# Fitting a minibinder to a charged helical surface

How does a small protein grip helices covered in lysine, arginine and acidic side chains? Water already solvates those charges well, so a binder must pair with them or find nonpolar surface among them. Here the target is a ferritin-like domain-containing protein from Rhodospirillales, and the binder has 67 residues.

Target: MDEIQQLMIDQLKDAHSAEKQALRGMAKMLKNASSQALKDCIQTHIDQTQKQVERVEQALEMVGGKPGRKVCEAMRGLIEEAQGEMGEHDKGPMMDVLIIAAAQRIEHYEIAAYGTMVTLAKAAGENKLADLLAKTLAEEKDTDGKLTEVAEGEVNPAFISHARGEDEEEEEEPANENRRGGRRRSA

Starting binder: QRRRRRRRFTPIEAEIVKRLIRQERRDNERYRDERGDGGTPEEVDREFLRFFRDDDDEEIREIIREV

Predicted structure:
Amino acid sequence: MDEIQQLMIDQLKDAHSAEKQALRGMAKMLKNASSQALKDCIQTHIDQTQKQVERVEQALEMVGGKPGRKVCEAMRGLIEEAQGEMGEHDKGPMMDVLIIAAAQRIEHYEIAAYGTMVTLAKAAGENKLADLLAKTLAEEKDTDGKLTEVAEGEVNPAFISHARGEDEEEEEEPANENRRGGRRRSA
Amino acid sequence: QRRRRRRRFTPIEAEIVKRLIRQERRDNERYRDERGDGGTPEEVDREFLRFFRDDDDEEIREIIREV
Repeated sequence: MDEIQQLMIDQLKDAHSAEKQALRGMAKMLKNASSQALKDCIQTHIDQTQKQVERVEQALEMVGGKPGRKVCEAMRGLIEEAQGEMGEHDKGPMMDVLIIAAAQRIEHYEIAAYGTMVTLAKAAGENKLADLLAKTLAEEKDTDGKLTEVAEGEVNPAFISHARGEDEEEEEEPANENRRGGRRRSA
Repeated sequence: QRRRRRRRFTPIEAEIVKRLIRQERRDNERYRDERGDGGTPEEVDREFLRFFRDDDDEEIREIIREV
């Protein structure tokens, strides 16, 4: 087995471990997320990542390898960090910010990993392998962009509003009220 | 005094965990020779119990049992 083949097999085994770890991490993130937009993004990407596990297995077969017992230590660290932060906070706006931060770190690790594999496959003349892995690379970049959109459009504003106490007014009961002559709020 | 916050799985969340367990069991069965002695269904179940250790053990065991 030459060095090119061995390196590609090792990278794909690492990615296989990373994808499966990411799936477990995202299941926890989904459970702890509050924003519906964030939940939808996570659910969609869980479905994508399950297919990406299969795609890595297909890629391994193409290069004469198989999944093994190798553990991606980088992803293990990212997932452990994410679990620690989720365990330290309640569900709510801050938790959603932390989930996006953890999820985007995961995505950027995968973008780097698949980017490396795609460019190596191309340099080796393995264009079918490169095209297969490029699909995953594109999906990870798209997910990262969507997480930024959710952060900017909903999650970060909700956290800032919550941290400044602005959300408390929305929790008042819609009382049918002549109770105390009501207060007028001048804005 | 510390309070444990054990959030229950919604039906959607539970179904996702079931899919992950099924996938891991399939991978272990499919790639048994490459994995050696590991990868029994019991080992998969233990890994999921460990990963979800901050959740209700009984609830996770129930999810596993339904797979």

All structures and outcomes here are model predictions, not experimental results. Each step modifies the baseline, the best design so far, and its changes carry forward only if predicted binding improves.

## Step 1: F52I

Problem: Binder Phe52, in helix 2, rests against target Lys28. Does F52I make the binder stick better?

Solution: No, predicted binding is far worse. Ile52 only grazes target Arg24, Ala27 and Lys28, suggesting that it lacks the ring's reach.

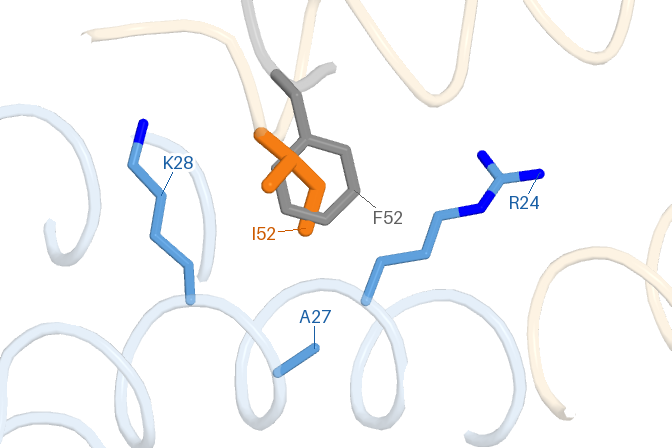
F52I, with the old side chain gray, the new one orange, and target Arg24, Ala27 and Lys28 blue. Only one of the repeated predictions is pictured each time, with dashes for its possible hydrogen bonds; only those that persist from model to model count as bonds in the text.

## Step 2: F52L

Problem: Does F52L, another replacement for the ring against target Lys28, strengthen the hold?

Solution: No, the modelled hold is much weaker. Leu52 hardly reaches Lys28, and binder Phe51 loses its packing against target Ile79 and Gln83. Hydrophobicity alone seems insufficient here.

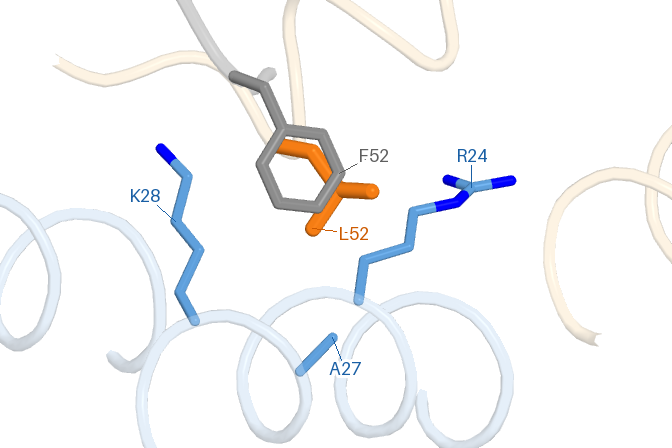
F52L beside target Arg24, Ala27 and Lys28.

## Step 3: E13Q, L20V, F52Y

Problem: Binder Glu13 touches target Leu30 and Lys31, while Leu20 and Phe52 meet target Leu23 and Lys28, respectively. Do E13Q, L20V and F52Y improve affinity?

Solution: No, predicted affinity is far poorer. No reliable bound structure emerges, so contacts cannot assign blame.

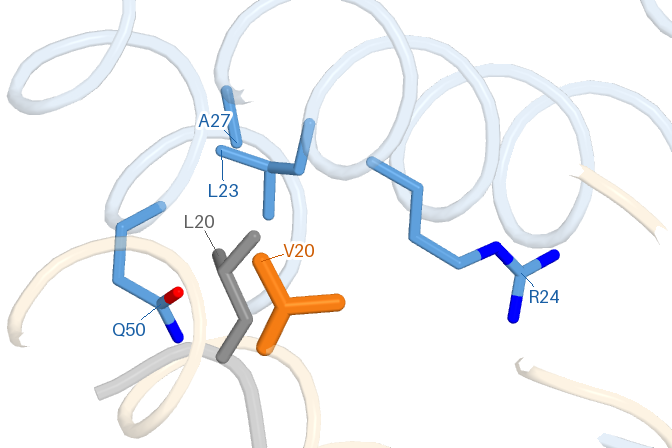
L20V near target Leu23, Arg24, Ala27 and Gln50.

## Step 4: E13S, F48D, D54S

Problem: Binder Glu13 meets target Leu30 and Lys31, Phe48 lies against target Arg24, and Asp54 brushes target Lys28. Do E13S, F48D and D54S help the binder stick?

Solution: No, computed binding is much worse. The binder cannot be placed with confidence, leaving the cause unresolved.

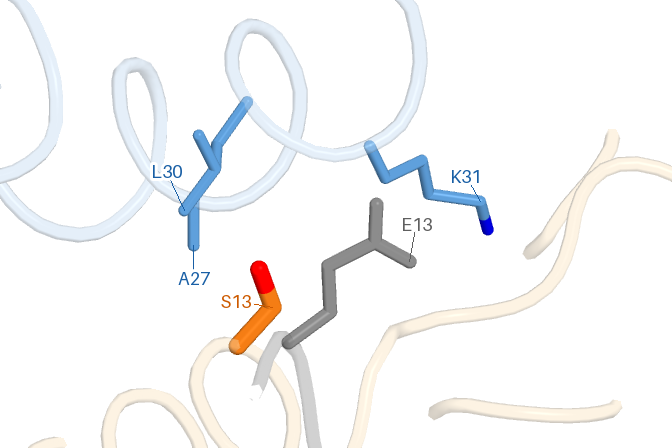
E13S beside target Ala27, Leu30 and Lys31.

## Step 5: R8Q, F51Q

Problem: Binder Arg8 grazes target Lys31, while Phe51 nestles among target Arg24, Gly25, Lys28, Ile79 and Gln83. Do R8Q and F51Q strengthen the hold?

Solution: No, predicted binding weakens greatly, and the bound arrangement is uncertain. Trading a well-packed ring for a polar amide is a plausible cause, though not isolated.

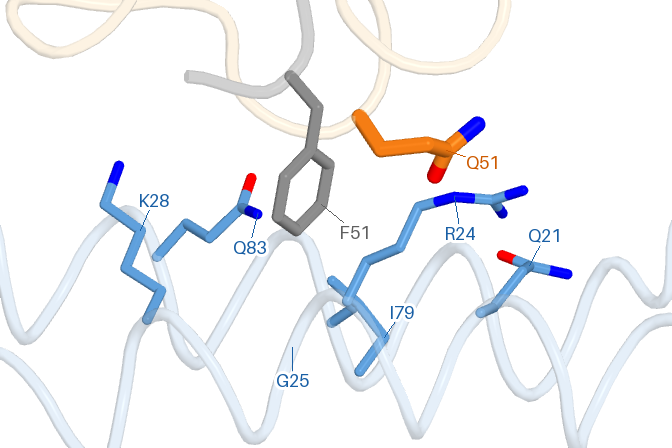
F51Q among target Arg24, Gly25, Lys28, Ile79 and Gln83.

## Step 6: D54R, D55G

Problem: In binder helix 2, Asp54 skims target Lys28, and Asp55 forms salt bridges with target Lys28 and Lys31. Do D54R and D55G raise affinity?

Solution: No, expected affinity falls sharply. Arg54 still only skims Lys28, and Gly55 makes no lasting contact. Other binder acids pair with Lys31, but added positive charge and a helix-loosening glycine may outweigh that.

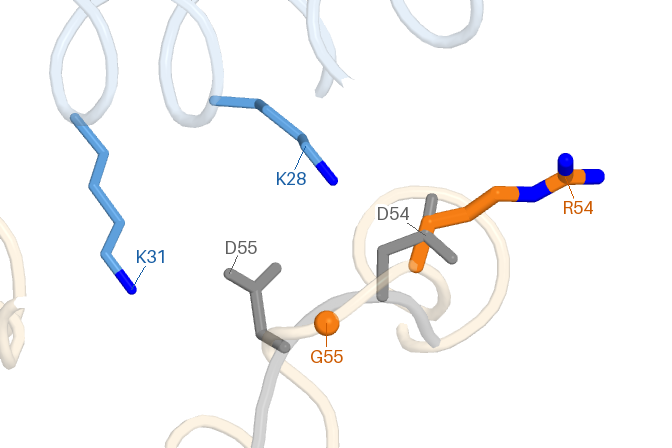
D54R and D55G near target Lys28 and Lys31.

## Step 7: L20I

Problem: Binder Leu20, in helix 1, leans on target Leu23. Does L20I make the binder stick better?

Solution: Yes, predicted binding improves, and L20I joins the baseline. Ile20 keeps the Leu23 contact, binder Ile16 reaches target Gln43, and binder Arg19 and Gln23 gain hydrogen bonds to target Gln50. The different branching may seat the helix better, despite lost salt bridges to target Lys20.

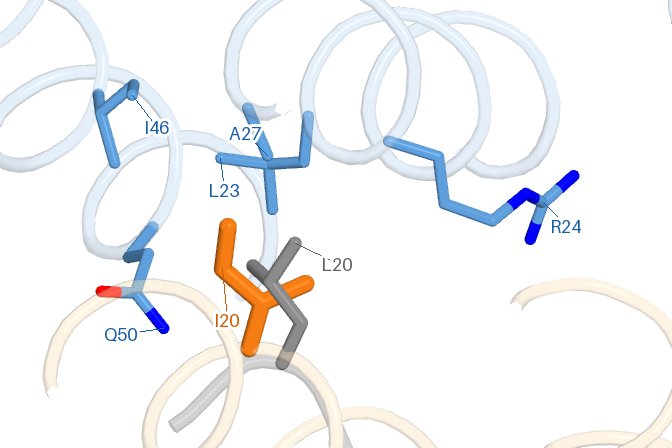
L20I near target Leu23, Ile46 and Gln50.

## Step 8: R19Y, D37H

Problem: Binder Arg19 pairs with target Asp47 and hydrogen-bonds to target Gln50; binder Asp37 has no steady partner. Do R19Y and D37H tighten the hold?

Solution: No, modelled binding is far weaker. Tyr19 lies against target Leu23 and Gln50, while His37 stays unengaged. Packing probably cannot replace arginine's polar bonds, although the two changes are not separated.

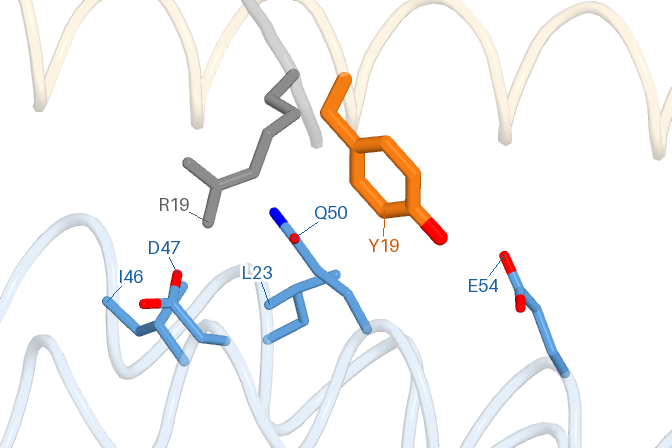
R19Y beside target Leu23, Asp47 and Gln50.

## Step 9: D27I, E34G, D37E

Problem: Binder Asp27 sits near the similarly charged target Glu57; binder loop residues Glu34 and Asp37 lack steady contacts. Do D27I, E34G and D37E give better affinity?

Solution: Yes, predicted affinity rises, and all three enter the baseline. Ile27 fits against target His16 and Glu57, while neither loop change gains a steady contact at this step. Replacing repulsion with packing is the likeliest explanation, though untested alone.

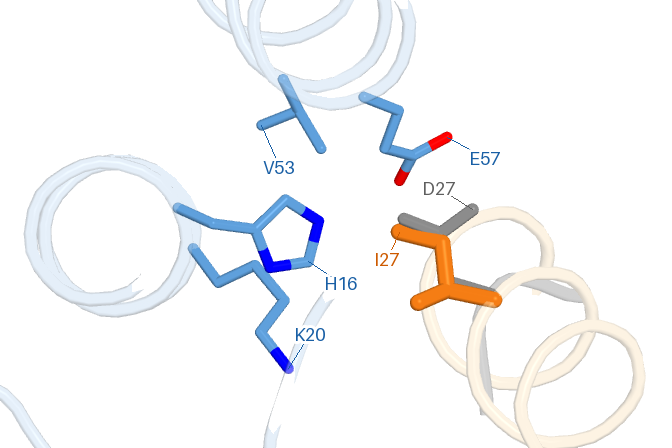
D27I near target His16, Lys20, Val53 and Glu57.

## Step 10: I12L, I27D, F51H

Problem: Binder Ile12 brushes target Gln43, Ile27 meets target His16 and Glu57, and Phe51 fills the patch around target Gly25 and Ile79. Do I12L, I27D and F51H improve the grip?

Solution: No, computed binding is far worse. Leu12 remains marginal, His51 only grazes target Gln21, Arg24 and Val71, and Asp27 pairs with target Lys20 but again faces Glu57. Lost packing and renewed repulsion may both contribute.

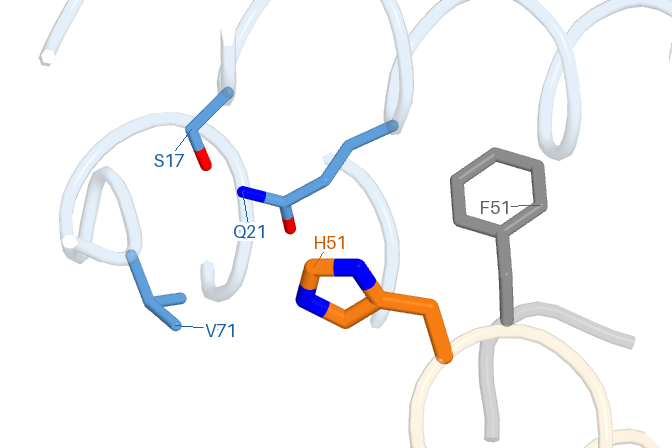
F51H, with the old binder overlaid on the new pose, near target Ser17, Gln21 and Val71.

## Step 11: D55E, E59S

Problem: Binder Asp55 pairs with target Lys28 and Lys31; binder Glu59, in helix 3, has no stable contact. Do D55E and E59S strengthen the hold?

Solution: Yes, predicted binding strengthens, and both join the baseline. Glu55 lies against both lysines, keeps the Lys31 salt bridge and hydrogen-bonds to target Asn32, while binder Asp54 takes over pairing with Lys28. Ser59 stays unengaged, so glutamate's extra reach may explain the gain.

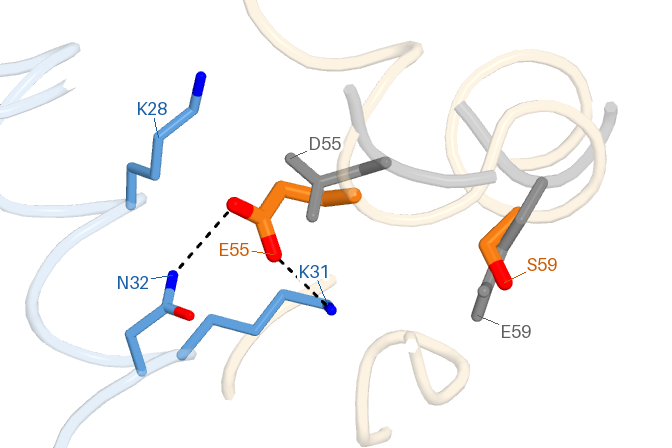
D55E and E59S with target Lys28, Lys31 and Asn32.

## Step 12: Q1S, R8P, E55D

Problem: Binder Gln1 has no steady partner, Arg8 grazes target Lys31, and Glu55 spans target Lys28, Lys31 and Asn32. Do Q1S, R8P and E55D improve affinity?

Solution: No, expected affinity is poorer. Ser1 and Pro8 add no contacts. Asp55 pairs with Lys28 in place of binder Asp54; losing the bonds to Lys31 and Asn32 may be the cost.

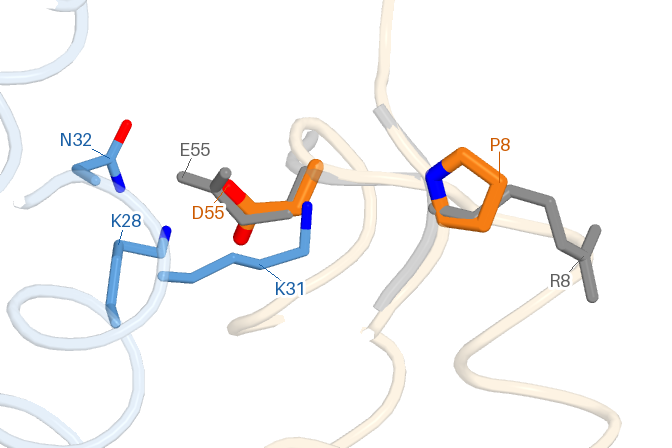
E55D and R8P with target Lys28, Lys31 and Asn32.

## Step 13: I16A, D33G, I60L

Problem: Binder Ile16 touches target Gln43 and Ile46; binder Asp33 and Ile60 make no lasting contact. Do I16A, D33G and I60L help the binder stick?

Solution: No, predicted binding stays roughly level. Ala16 merely brushes target Leu30, and the other two remain unengaged. Ile16's packing may be dispensable, or its loss offset elsewhere.

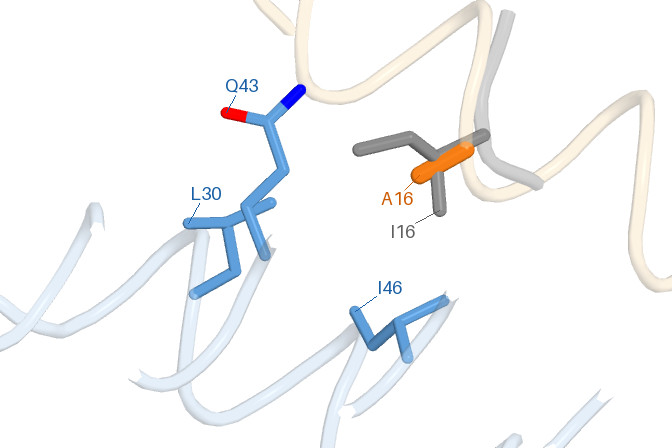
I16A near target Leu30, Gln43 and Ile46.

## Step 14: Q1S, R7E, V17L

Problem: Binder Arg7 lies near target Lys31 and Lys91, hydrogen-bonding to the former. Binder Val17 skims target Ala27, and Gln1 is unengaged. Do Q1S, R7E and V17L strengthen the hold?

Solution: No, modelled binding is about the same. Glu7 keeps its backbone bond and pairs with Lys91, while Ser1 and Leu17 add nothing. A loop salt bridge may gain little over solvation by water.

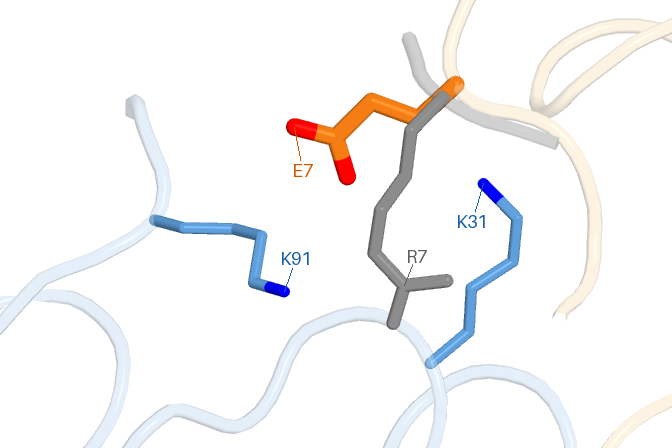
R7E beside target Lys31 and Lys91.

## Step 15: F48V

Problem: Binder Phe48 rests on target Arg24. Does F48V give better affinity than the baseline?

Solution: No, predicted affinity is about equal. Val48 scarcely reaches Arg24, but binder Ile20 now packs there, perhaps compensating.

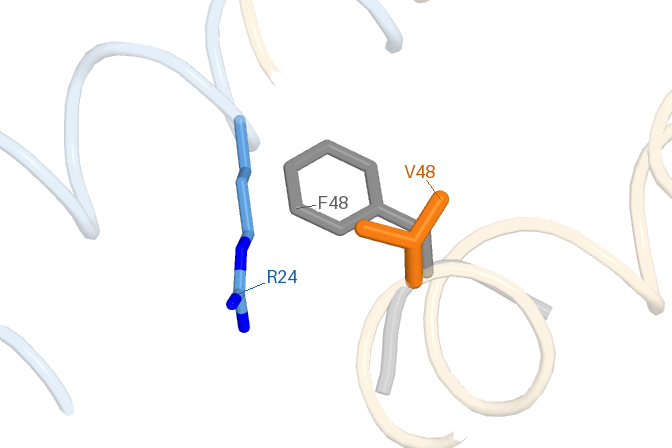
F48V beside target Arg24.

## Step 16: R7D, I20V, F51Y

Problem: Binder Arg7 bonds to target Lys31, Ile20 meets target Leu23, and Phe51 occupies the patch around target Gly25. Do R7D, I20V and F51Y improve the grip?

Solution: No, computed binding worsens. Asp7 and Val20 keep those partners. Tyr51 hydrogen-bonds to target Gln21 and Arg24 but loses packing against target Gly25, Lys28 and Gln83. Its hydroxyl may displace the ring, though the other changes could contribute.

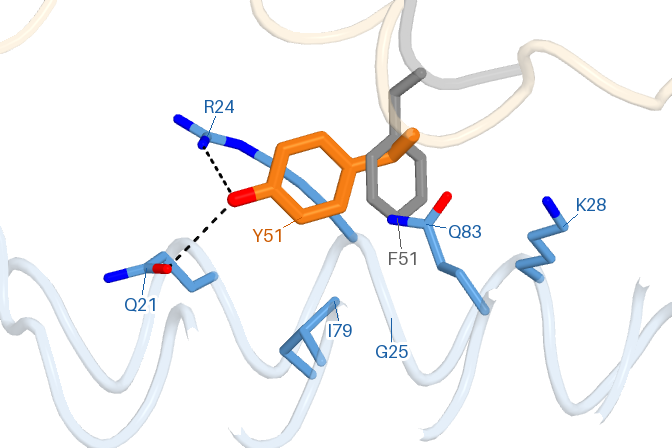
F51Y among target Gln21, Arg24, Gly25, Lys28, Ile79 and Gln83.

## Step 17: R3E, E55D

Problem: Binder Arg3 grazes target Asp90, and Glu55 engages target Lys28, Lys31 and Asn32. Do R3E and E55D tighten the hold?

Solution: No, predicted binding weakens. Glu3 has no steady partner, and Asp55 pairs only with Lys28, which binder Asp54 releases. As in step 12, aspartate appears too short, although it is not changed alone.

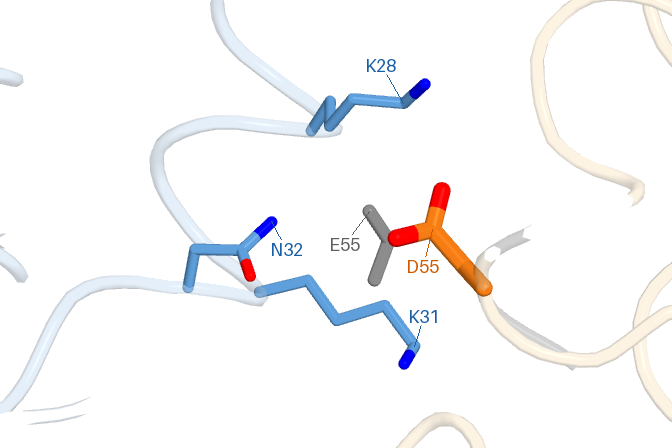
E55D near target Lys28, Lys31 and Asn32.

## Step 18: V67A

Problem: Binder Val67, at the C-terminus, makes no lasting target contact. Does V67A raise affinity?

Solution: No, expected affinity is about equal, presumably because Ala67 also lies outside the interface.

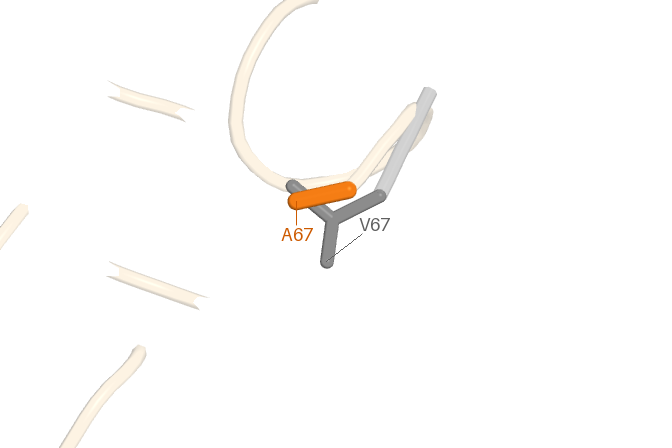
V67A, with no target residue close enough to draw.

## What this target wants

The best design comes from step 11. It carries L20I, D27I, E34G, D37E, D55E and E59S, and is predicted to bind far better than the start, with a confidently modelled interface.

Final binder: QRRRRRRRFTPIEAEIVKRIIRQERRINERYRDGRGEGGTPEEVDREFLRFFRDEDDESIREIIREV

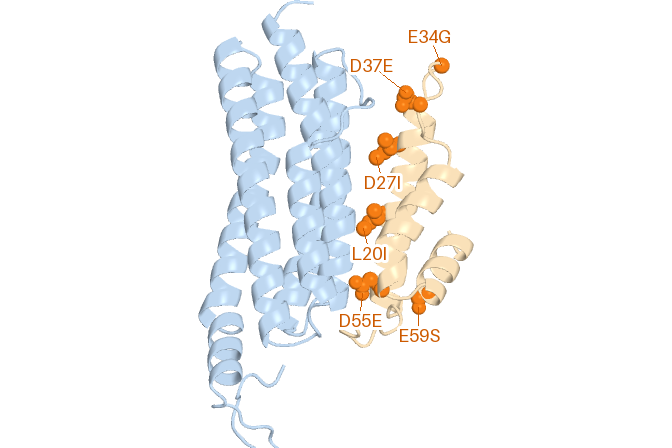
The final complex, with the target pale blue, the binder pale orange, and side chains that differ from the start as orange spheres.

On binder helix 2, the predictions favor phenylalanine at 51 and 52, against the surface around target Arg24 and Lys28, and glutamate at 55, reaching target Lys31 and Asn32. On helix 1, they favor arginine at 19 for target Asp47 and Gln50, isoleucine at 20 against target Leu23, and isoleucine at 27 against target His16 and Glu57. Only the preferences at 20 and 52 rest on single changes; the others are inferred from combinations.

Binder positions 16, 48 and 67 appear to tolerate smaller side chains. The predictions argue against aliphatic replacements at 52, polar groups at 51, an acid facing target Glu57, and removing the acids beside target Lys28 and Lys31.